# Nanobody replacements against a RelE/ParE family toxin

The target is a type II toxin-antitoxin system RelE/ParE family toxin from Alphaproteobacteria.

Target sequence: MPHRVIYQPKAEDDLQKIITYIIERSGSAETAYQYVDRIKVFCDSFVTFPRRGTKRDDLRPGLRITNFERRVTIAFTVVNEIIFIARIFYAGRDVDRYFYEPLNDSEHDG

Starting nanobody binder, numbered sequentially like the target: QVQLVESGGGLVQPGRSLRLSCAASGYLFFIKEFAWYRQAPGKQRELVASITSSGNTNYADSVKGRFTISRDNGKNTVYLQMNSLKPEDTAVYYCNVNLGRYWGQGTQVTVSS

Computed backbone of the complex, before any changes:
Amino acid sequence: MPHRVIYQPKAEDDLQKIITYIIERSGSAETAYQYVDRIKVFCDSFVTFPRRGTKRDDLRPGLRITNFERRVTIAFTVVNEIIFIARIFYAGRDVDRYFYEPLNDSEHDG
Amino acid sequence: QVQLVESGGGLVQPGRSLRLSCAASGYLFFIKEFAWYRQAPGKQRELVASITSSGNTNYADSVKGRFTISRDNGKNTVYLQMNSLKPEDTAVYYCNVNLGRYWGQGTQVTVSS
């Protein structure tokens, strides 16, 4: 049973982009960071429910995709009892586009 | 990118305590997992303690009950409280983030009579 959630570098970049986007649209850093905190709480729940979402082995072996509040798509894997958050997409309809294009090292640390 | 700066090491007698700090720079401290590793001369680097973004901790058997890892998200800092220090705890202690490649420079802990 997984006990840890690790955000991969691209997922951290994705979160920073979400923060920037929300600040630009709302004018509020507080709103942006509160929203990202809710995303974090949702991802923490994957420890309890690691088999949630839809398997997308067609995109990457072991990949699962789930949605947070319809606007956010979270791509993650479970490896050796660790949940790795691979990507976090705002406006989730673009997921397949990002995974079908050649990715330049989305699975590697840094 | 993340920069990690360890501090708090020193020379102490057996049975004494030290508190190590790891100051982390960069964004999104609150989502990161941190760990303390140590490396004694001629030995491989080993995990000492880890703390998840939600605050769950894990410890090497050799330090359970003596060491406590903690984090302060307000100060972007991770701590290692080391009690009841033993000569075998002598090592350079390193902070690491997200099981990743980012390491601090290390801080020396020497436990000696």

All structures, and all verdicts on whether binding rises, falls or holds, are computed rather than measured.

## Y27N and L28M

In the binder's CDR1, Y27 grazes target Q16, and L28 packs against target E12 and L15. Would Y27N with L28M hurt predicted binding?

Result: Yes, it is predicted to hurt, so the starting design remains the running best. The mutant has no reliable pose, and neither replacement can be singled out.

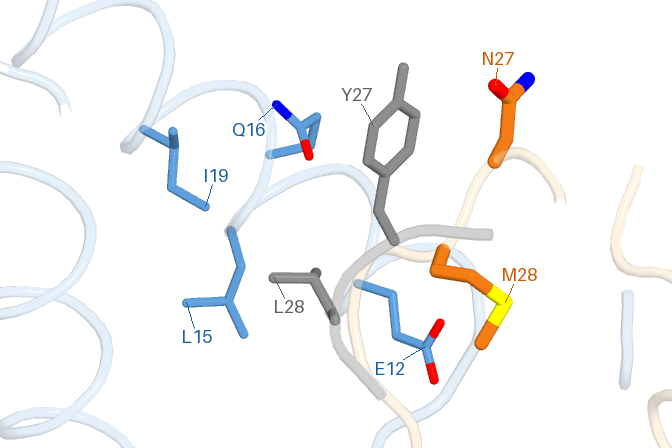
Y27N and L28M near target E12, L15 and Q16, with old side chains gray, new ones orange and target residues blue. These views use one predicted model apiece and draw its polar contacts as dashes; the discussion ignores those that don't recur across predictions.

## Y27W and N98M

Binder Y27 brushes target Q16. In CDR3, N98 rests on target I6 and hydrogen-bonds to E12 and the Y7 backbone. Would Y27W with N98M be expected to raise or lower binding?

Result: It is predicted to lower it sharply. Methionine cannot reproduce asparagine's hydrogen bonds, though tryptophan's bulk may also contribute.

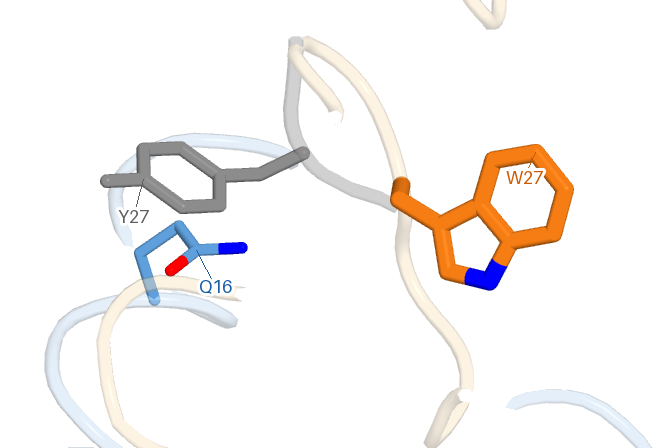
Y27W beside target Q16.

## E33Q and T52D

Binder E33 lies against target R4 and I6, forming a salt bridge with R4. T52, in CDR2, skims target H3 and R4. Do E33Q and T52D strengthen the modelled hold?

Result: No, predicted binding gets much weaker. Neutral glutamine gives up the salt bridge, a plausible cause, but T52D is not tested separately.

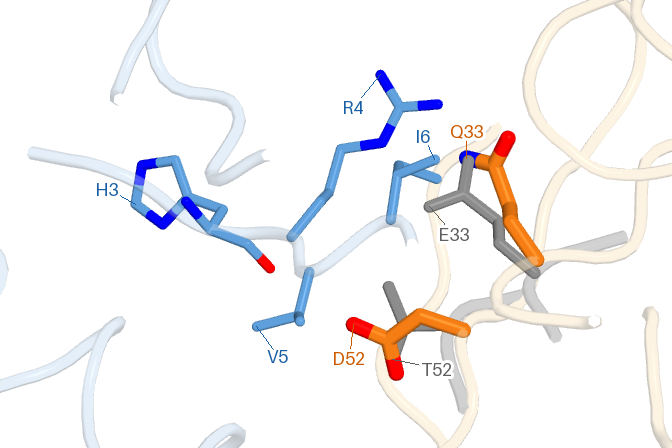
E33Q and T52D near target H3, R4 and I6.

## S53D and S54D

Both CDR2 serines lightly touch target K40 and D44. Suppose S53D and S54D are introduced: what happens to binding?

Result: It is expected to weaken greatly. Aspartate could pair with K40, but repulsion from D44 may outweigh that.

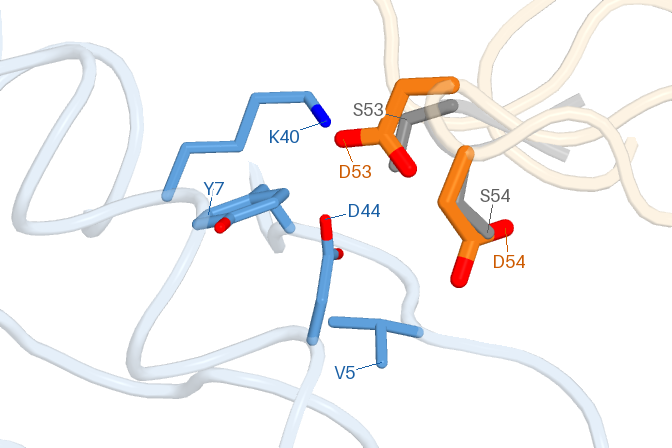
S53D and S54D near target K40 and D44.

## F30K and N98V

Binder F30 packs against target V36 and K40, while N98 hydrogen-bonds to target E12 and the Y7 backbone. F30K with N98V: keep or toss?

Result: Toss; modelled binding is far worse. Lysine brings like charge toward K40, and valine's side chain cannot hydrogen-bond. Either could be responsible.

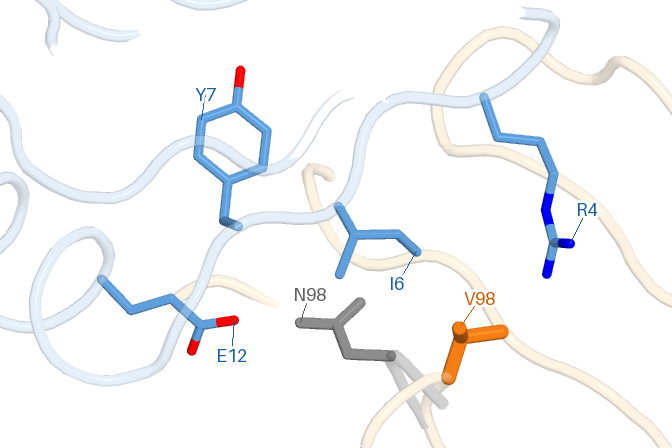
N98V near target I6, Y7 and E12.

## L28M and K32Y

Binder L28 sits against target E12 and L15, and K32 forms a salt bridge with that E12. After L28M and K32Y, is the binder expected to attach better?

Result: Yes, it is predicted to, and this mutant becomes the running best. M28 additionally reaches target Q16, while Y32 both packs against and hydrogen-bonds to target E12.

Elsewhere, binder Y27 gains packing on target Y33, and binder I31 on target L15. Binder Y102 now hydrogen-bonds to target E12, while N98 stops doing so. Broader contact with the helices may explain the gain, which belongs to the pair.

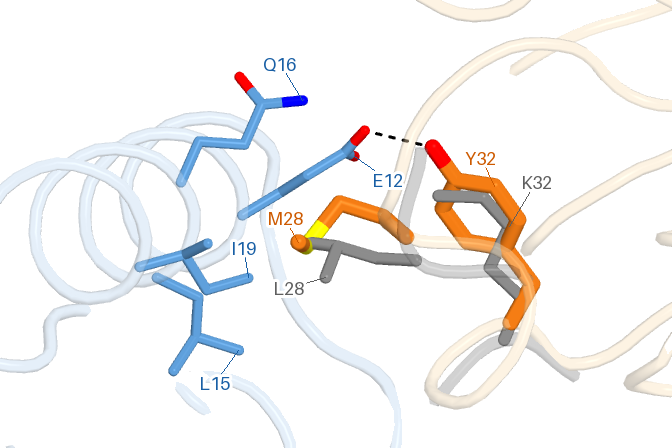
L28M and K32Y near target E12, L15 and Q16.

## N98D and Y102N

Binder N98 touches target I6 and bonds to the Y7 backbone; binder Y102 bonds to target E12. Would N98D with Y102N hurt modelled binding?

Result: Yes, badly, by prediction. Aspartate loses the amide donor and adds negative charge near E12, while the shorter N102 may not reach it.

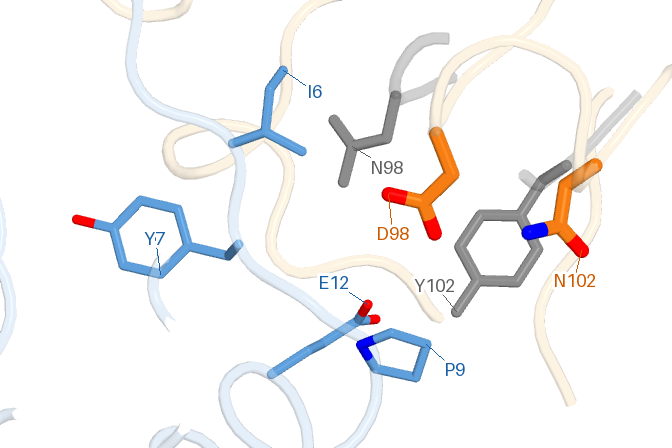
N98D and Y102N near target I6, Y7 and E12.

## Y27W and Y32R

Binder Y27 leans on target Y33, and binder Y32 packs and hydrogen-bonds at target E12. Would Y27W with Y32R be predicted to raise or lower binding?

Result: It is expected to lower it steeply. Arginine complements E12 in charge but may miss the ring's fit, or tryptophan may crowd its site.

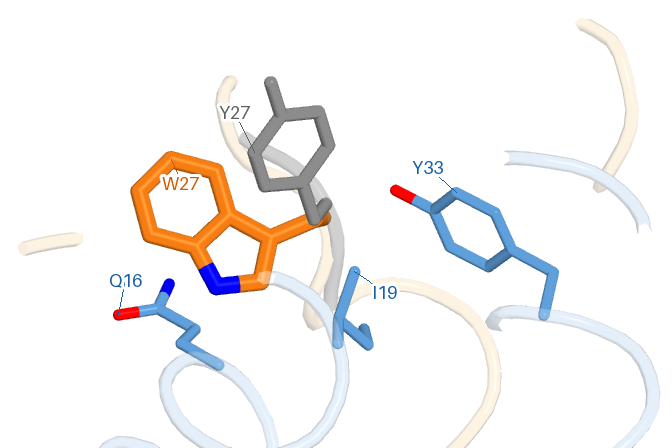
Y27W near target Q16, I19 and Y33.

## S53A

Binder S53 has only glancing contact with target K40 and D44. Does S53A strengthen the predicted hold?

Result: No, computed binding is much weaker. So faint a contact does not explain this; the lost hydroxyl might help shape CDR2.

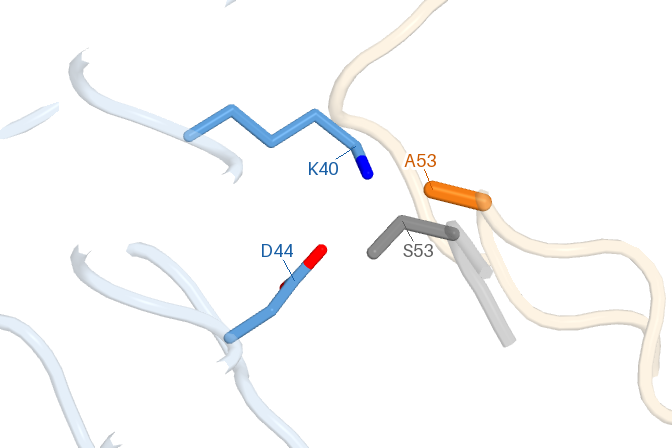
S53A near target K40 and D44.

## I31V

Binder I31 nestles among target Y7, E12, L15 and K40. Suppose I31V is introduced: what happens to binding?

Result: It is predicted to drop severely. Valine is just one carbon smaller, suggesting that this site needs precise filling.

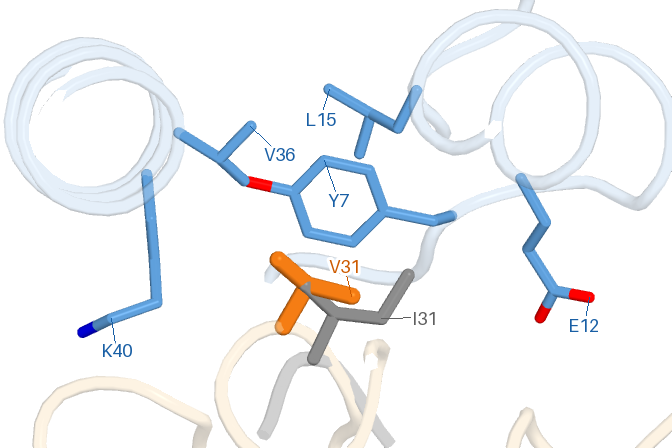
I31V among target Y7, E12, L15 and K40.

## R101Q and Y102F

In CDR3, R101 rests on target P9, and Y102 hydrogen-bonds to target E12. R101Q with Y102F: keep or toss?

Result: Keep; predicted binding improves, making this the running best. Q101 still rests on P9 and adds a hydrogen bond to the target's Y7 backbone. F102 makes no lasting target contact. The new bond may outweigh the lost one, though the replacements are not separated.

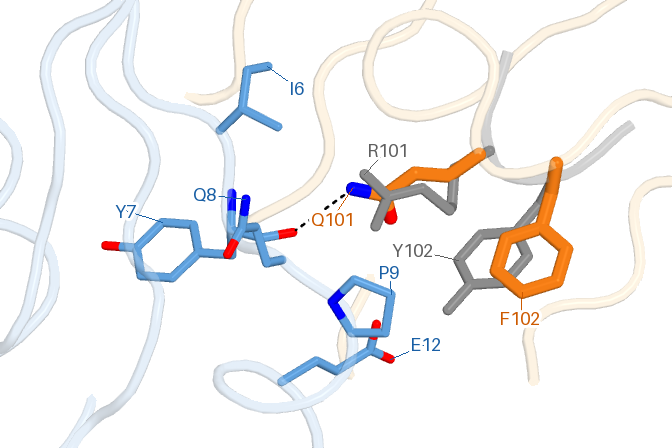
R101Q and Y102F near target Y7, P9 and E12.

## N98W

Binder N98 lies on target I6 and bonds to the Y7 backbone. Is the binder predicted to attach better after N98W?

Result: No, it is expected to attach far less well. Tryptophan is probably too bulky to preserve that bond. This lone replacement shows that position 98 is sensitive in itself.

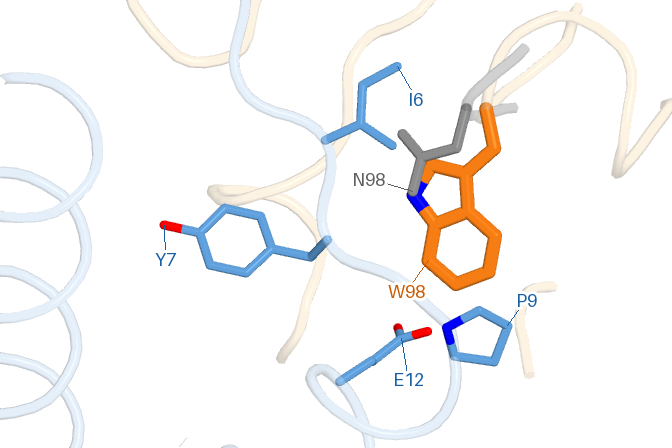
N98W near target I6 and Y7.

## Y27N

Binder Y27 packs against target Y33. Would Y27N hurt computed binding?

Result: No, it is predicted to help, and this mutant becomes the running best. N27 retains the packing and hydrogen-bonds to target Q16 and Y33, which likely explains the gain.

Y27N with L28M fares worse in the starting design, yet both are now carried forward. Their value apparently depends on the residues at binder positions 32, 101 or 102.

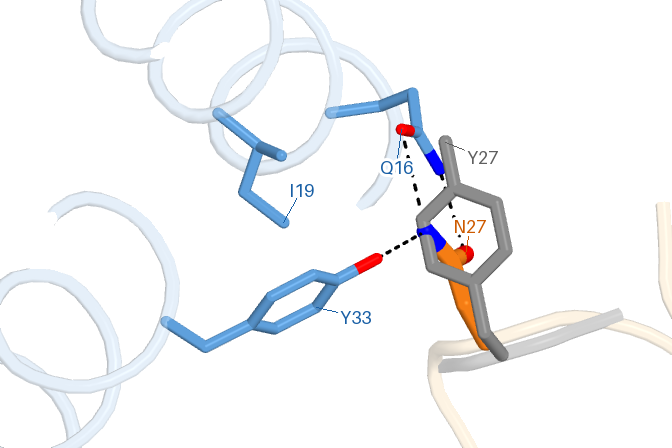
Y27N near target Q16 and Y33.

## E33W and G100Y

Binder E33 touches target I6 and pairs with R4's charge, while G100 in CDR3 has no persistent contact. Would E33W with G100Y be expected to raise or lower binding?

Result: It is predicted to lower it greatly. The salt bridge is again removed, and replacing glycine may also strain the loop.

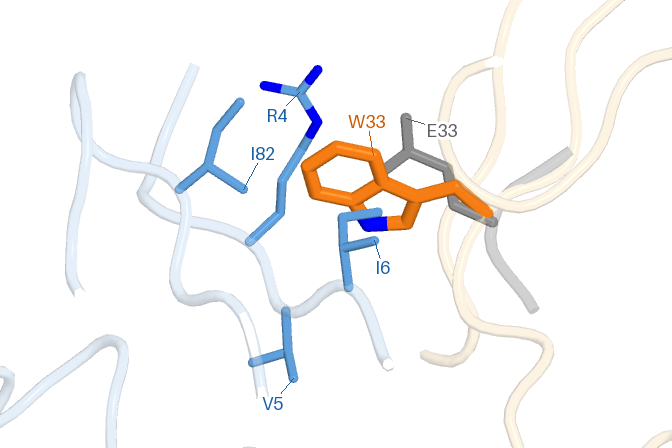
E33W near target R4, I6 and I82.

## M28L and Y32K

Binder M28 covers target E12, L15 and Q16, and Y32 packs and bonds at that E12. Do M28L and Y32K strengthen the computed hold?

Result: No, modelled binding gets much weaker. Restoring the starting residues gives no dependable pose, suggesting that the later gains rely on M28, Y32 or both.

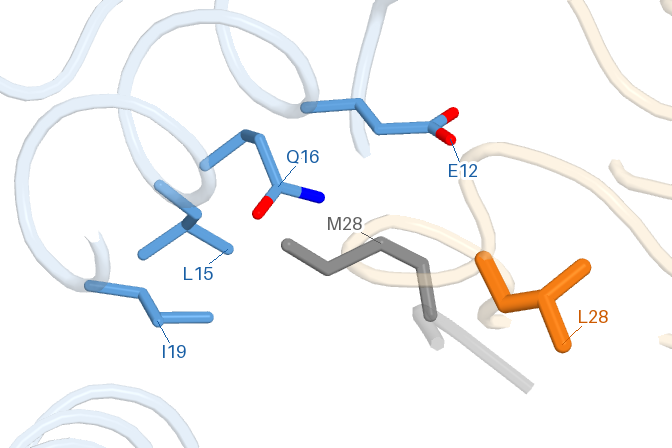
M28L near target E12, L15 and Q16.

## Y32M

Binder Y32 sets its ring against target E12 and hydrogen-bonds to it. Suppose Y32M is introduced: what happens to binding?

Result: It is expected to fall a long way. Methionine has neither ring nor hydroxyl. Together with the lysine and arginine mutants, this suggests that the site favors flat packing combined with a hydrogen bond.

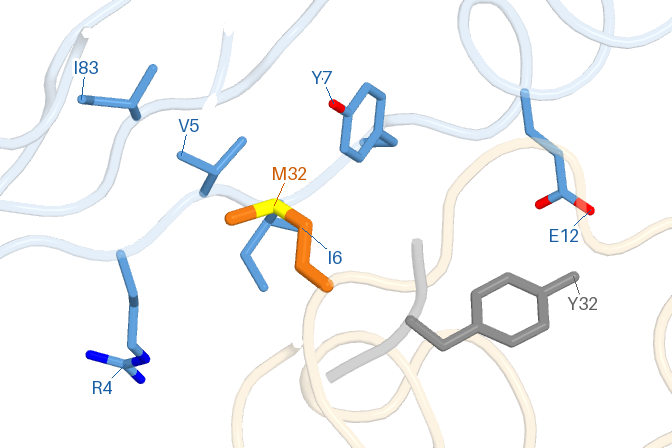
Y32M near target I6, Y7 and E12.

## F30Y and N98L

Binder F30 lies against target V36 and K40, and N98 contacts target I6 and the Y7 backbone. F30Y with N98L: keep or toss?

Result: Toss; predicted binding worsens drastically. Leucine approximates asparagine's shape without its hydrogen bonding, though tyrosine's added hydroxyl may share the blame.

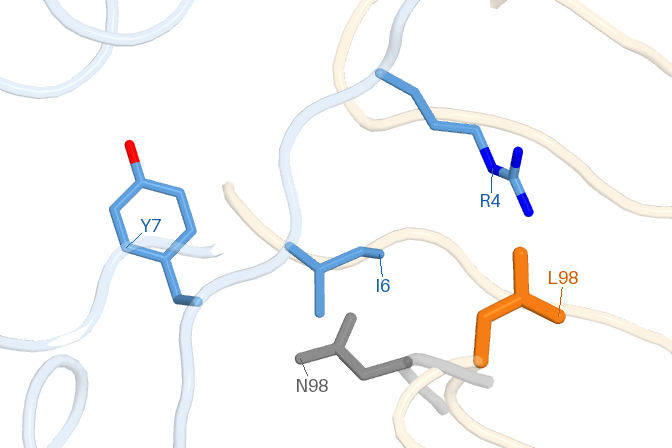
N98L near target R4, I6 and Y7.

## I31R and G100F

Binder I31 now packs against target Y7, E12 and L15, while G100 makes no steady contact. Is the binder predicted to attach better after I31R and G100F?

Result: No, it is expected to attach much less well. Arginine puts a long, charged chain into a snug, partly hydrophobic site, and phenylalanine may distort CDR3.

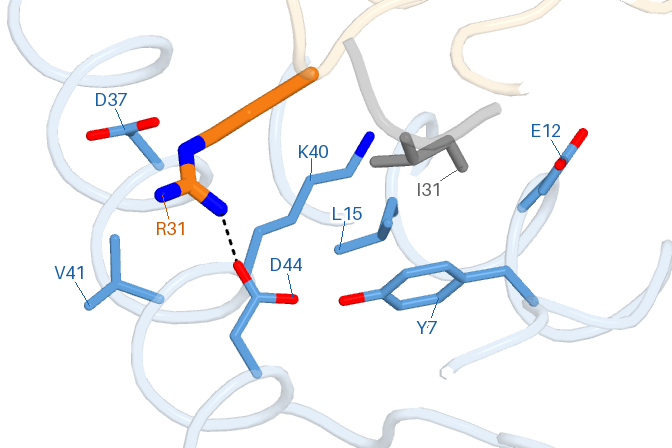
I31R near target Y7, E12, L15 and K40.

## S53D and Q101S

Binder S53 just brushes target K40 and D44. Q101 rests on target P9 and bonds to the Y7 backbone. Would S53D with Q101S hurt modelled binding?

Result: Yes, it is predicted to hurt severely. Serine may be too short to reach the backbone, and aspartate may repel D44.

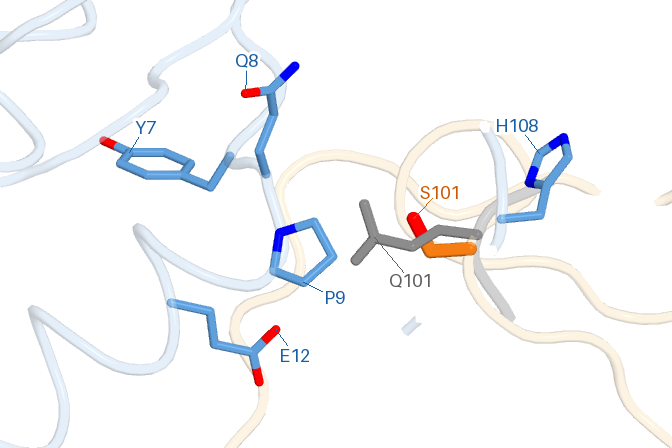
Q101S near target Y7, Q8 and P9.

## What the target wants

The overall best design carries Y27N, L28M, K32Y, R101Q and Y102F. It has a confidently modelled interface and is predicted to bind far better than the start.

Final sequence: QVQLVESGGGLVQPGRSLRLSCAASGNMFFIYEFAWYRQAPGKQRELVASITSSGNTNYADSVKGRFTISRDNGKNTVYLQMNSLKPEDTAVYYCNVNLGQFWGQGTQVTVSS

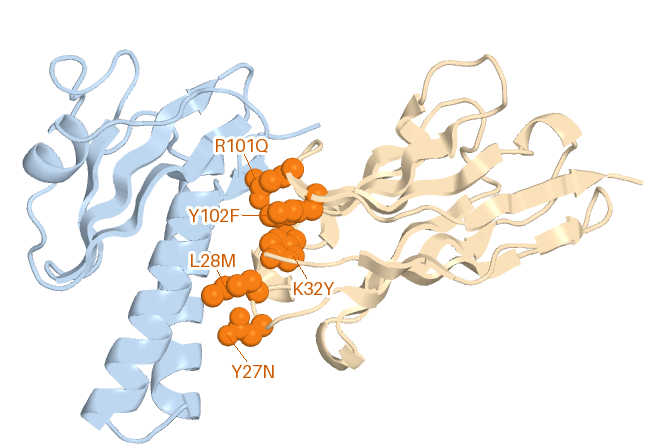
The final complex, with the target pale blue, the binder pale orange and side chains that differ from the start as orange spheres.

Along the target's helices, the predictions favor a closely fitted CDR1. Binder position 27 suits a small amide that bonds to target Q16 and Y33, and position 32 a tyrosine against target E12. Hydrophobic binder residues supply packing: M28 on target E12, L15 and Q16, F30 on V36 and K40, and I31 on Y7, E12 and L15. In CDR2, S54 hydrogen-bonds to target D44.

Along the target's strand, they favor an acid at binder position 33 for target R4, hydrophobic L99 against target I6, and amides at 98 and 101 for the target's Y7 backbone.

The predictions disfavor shrinking binder I31, exchanging Y32 for a flexible chain, and replacing N98 or even the lightly engaged S53. On evidence from paired replacements only, they also discourage losing E33's charge, placing acids near target D44, and putting tryptophan at binder position 27 or aromatic rings at 100.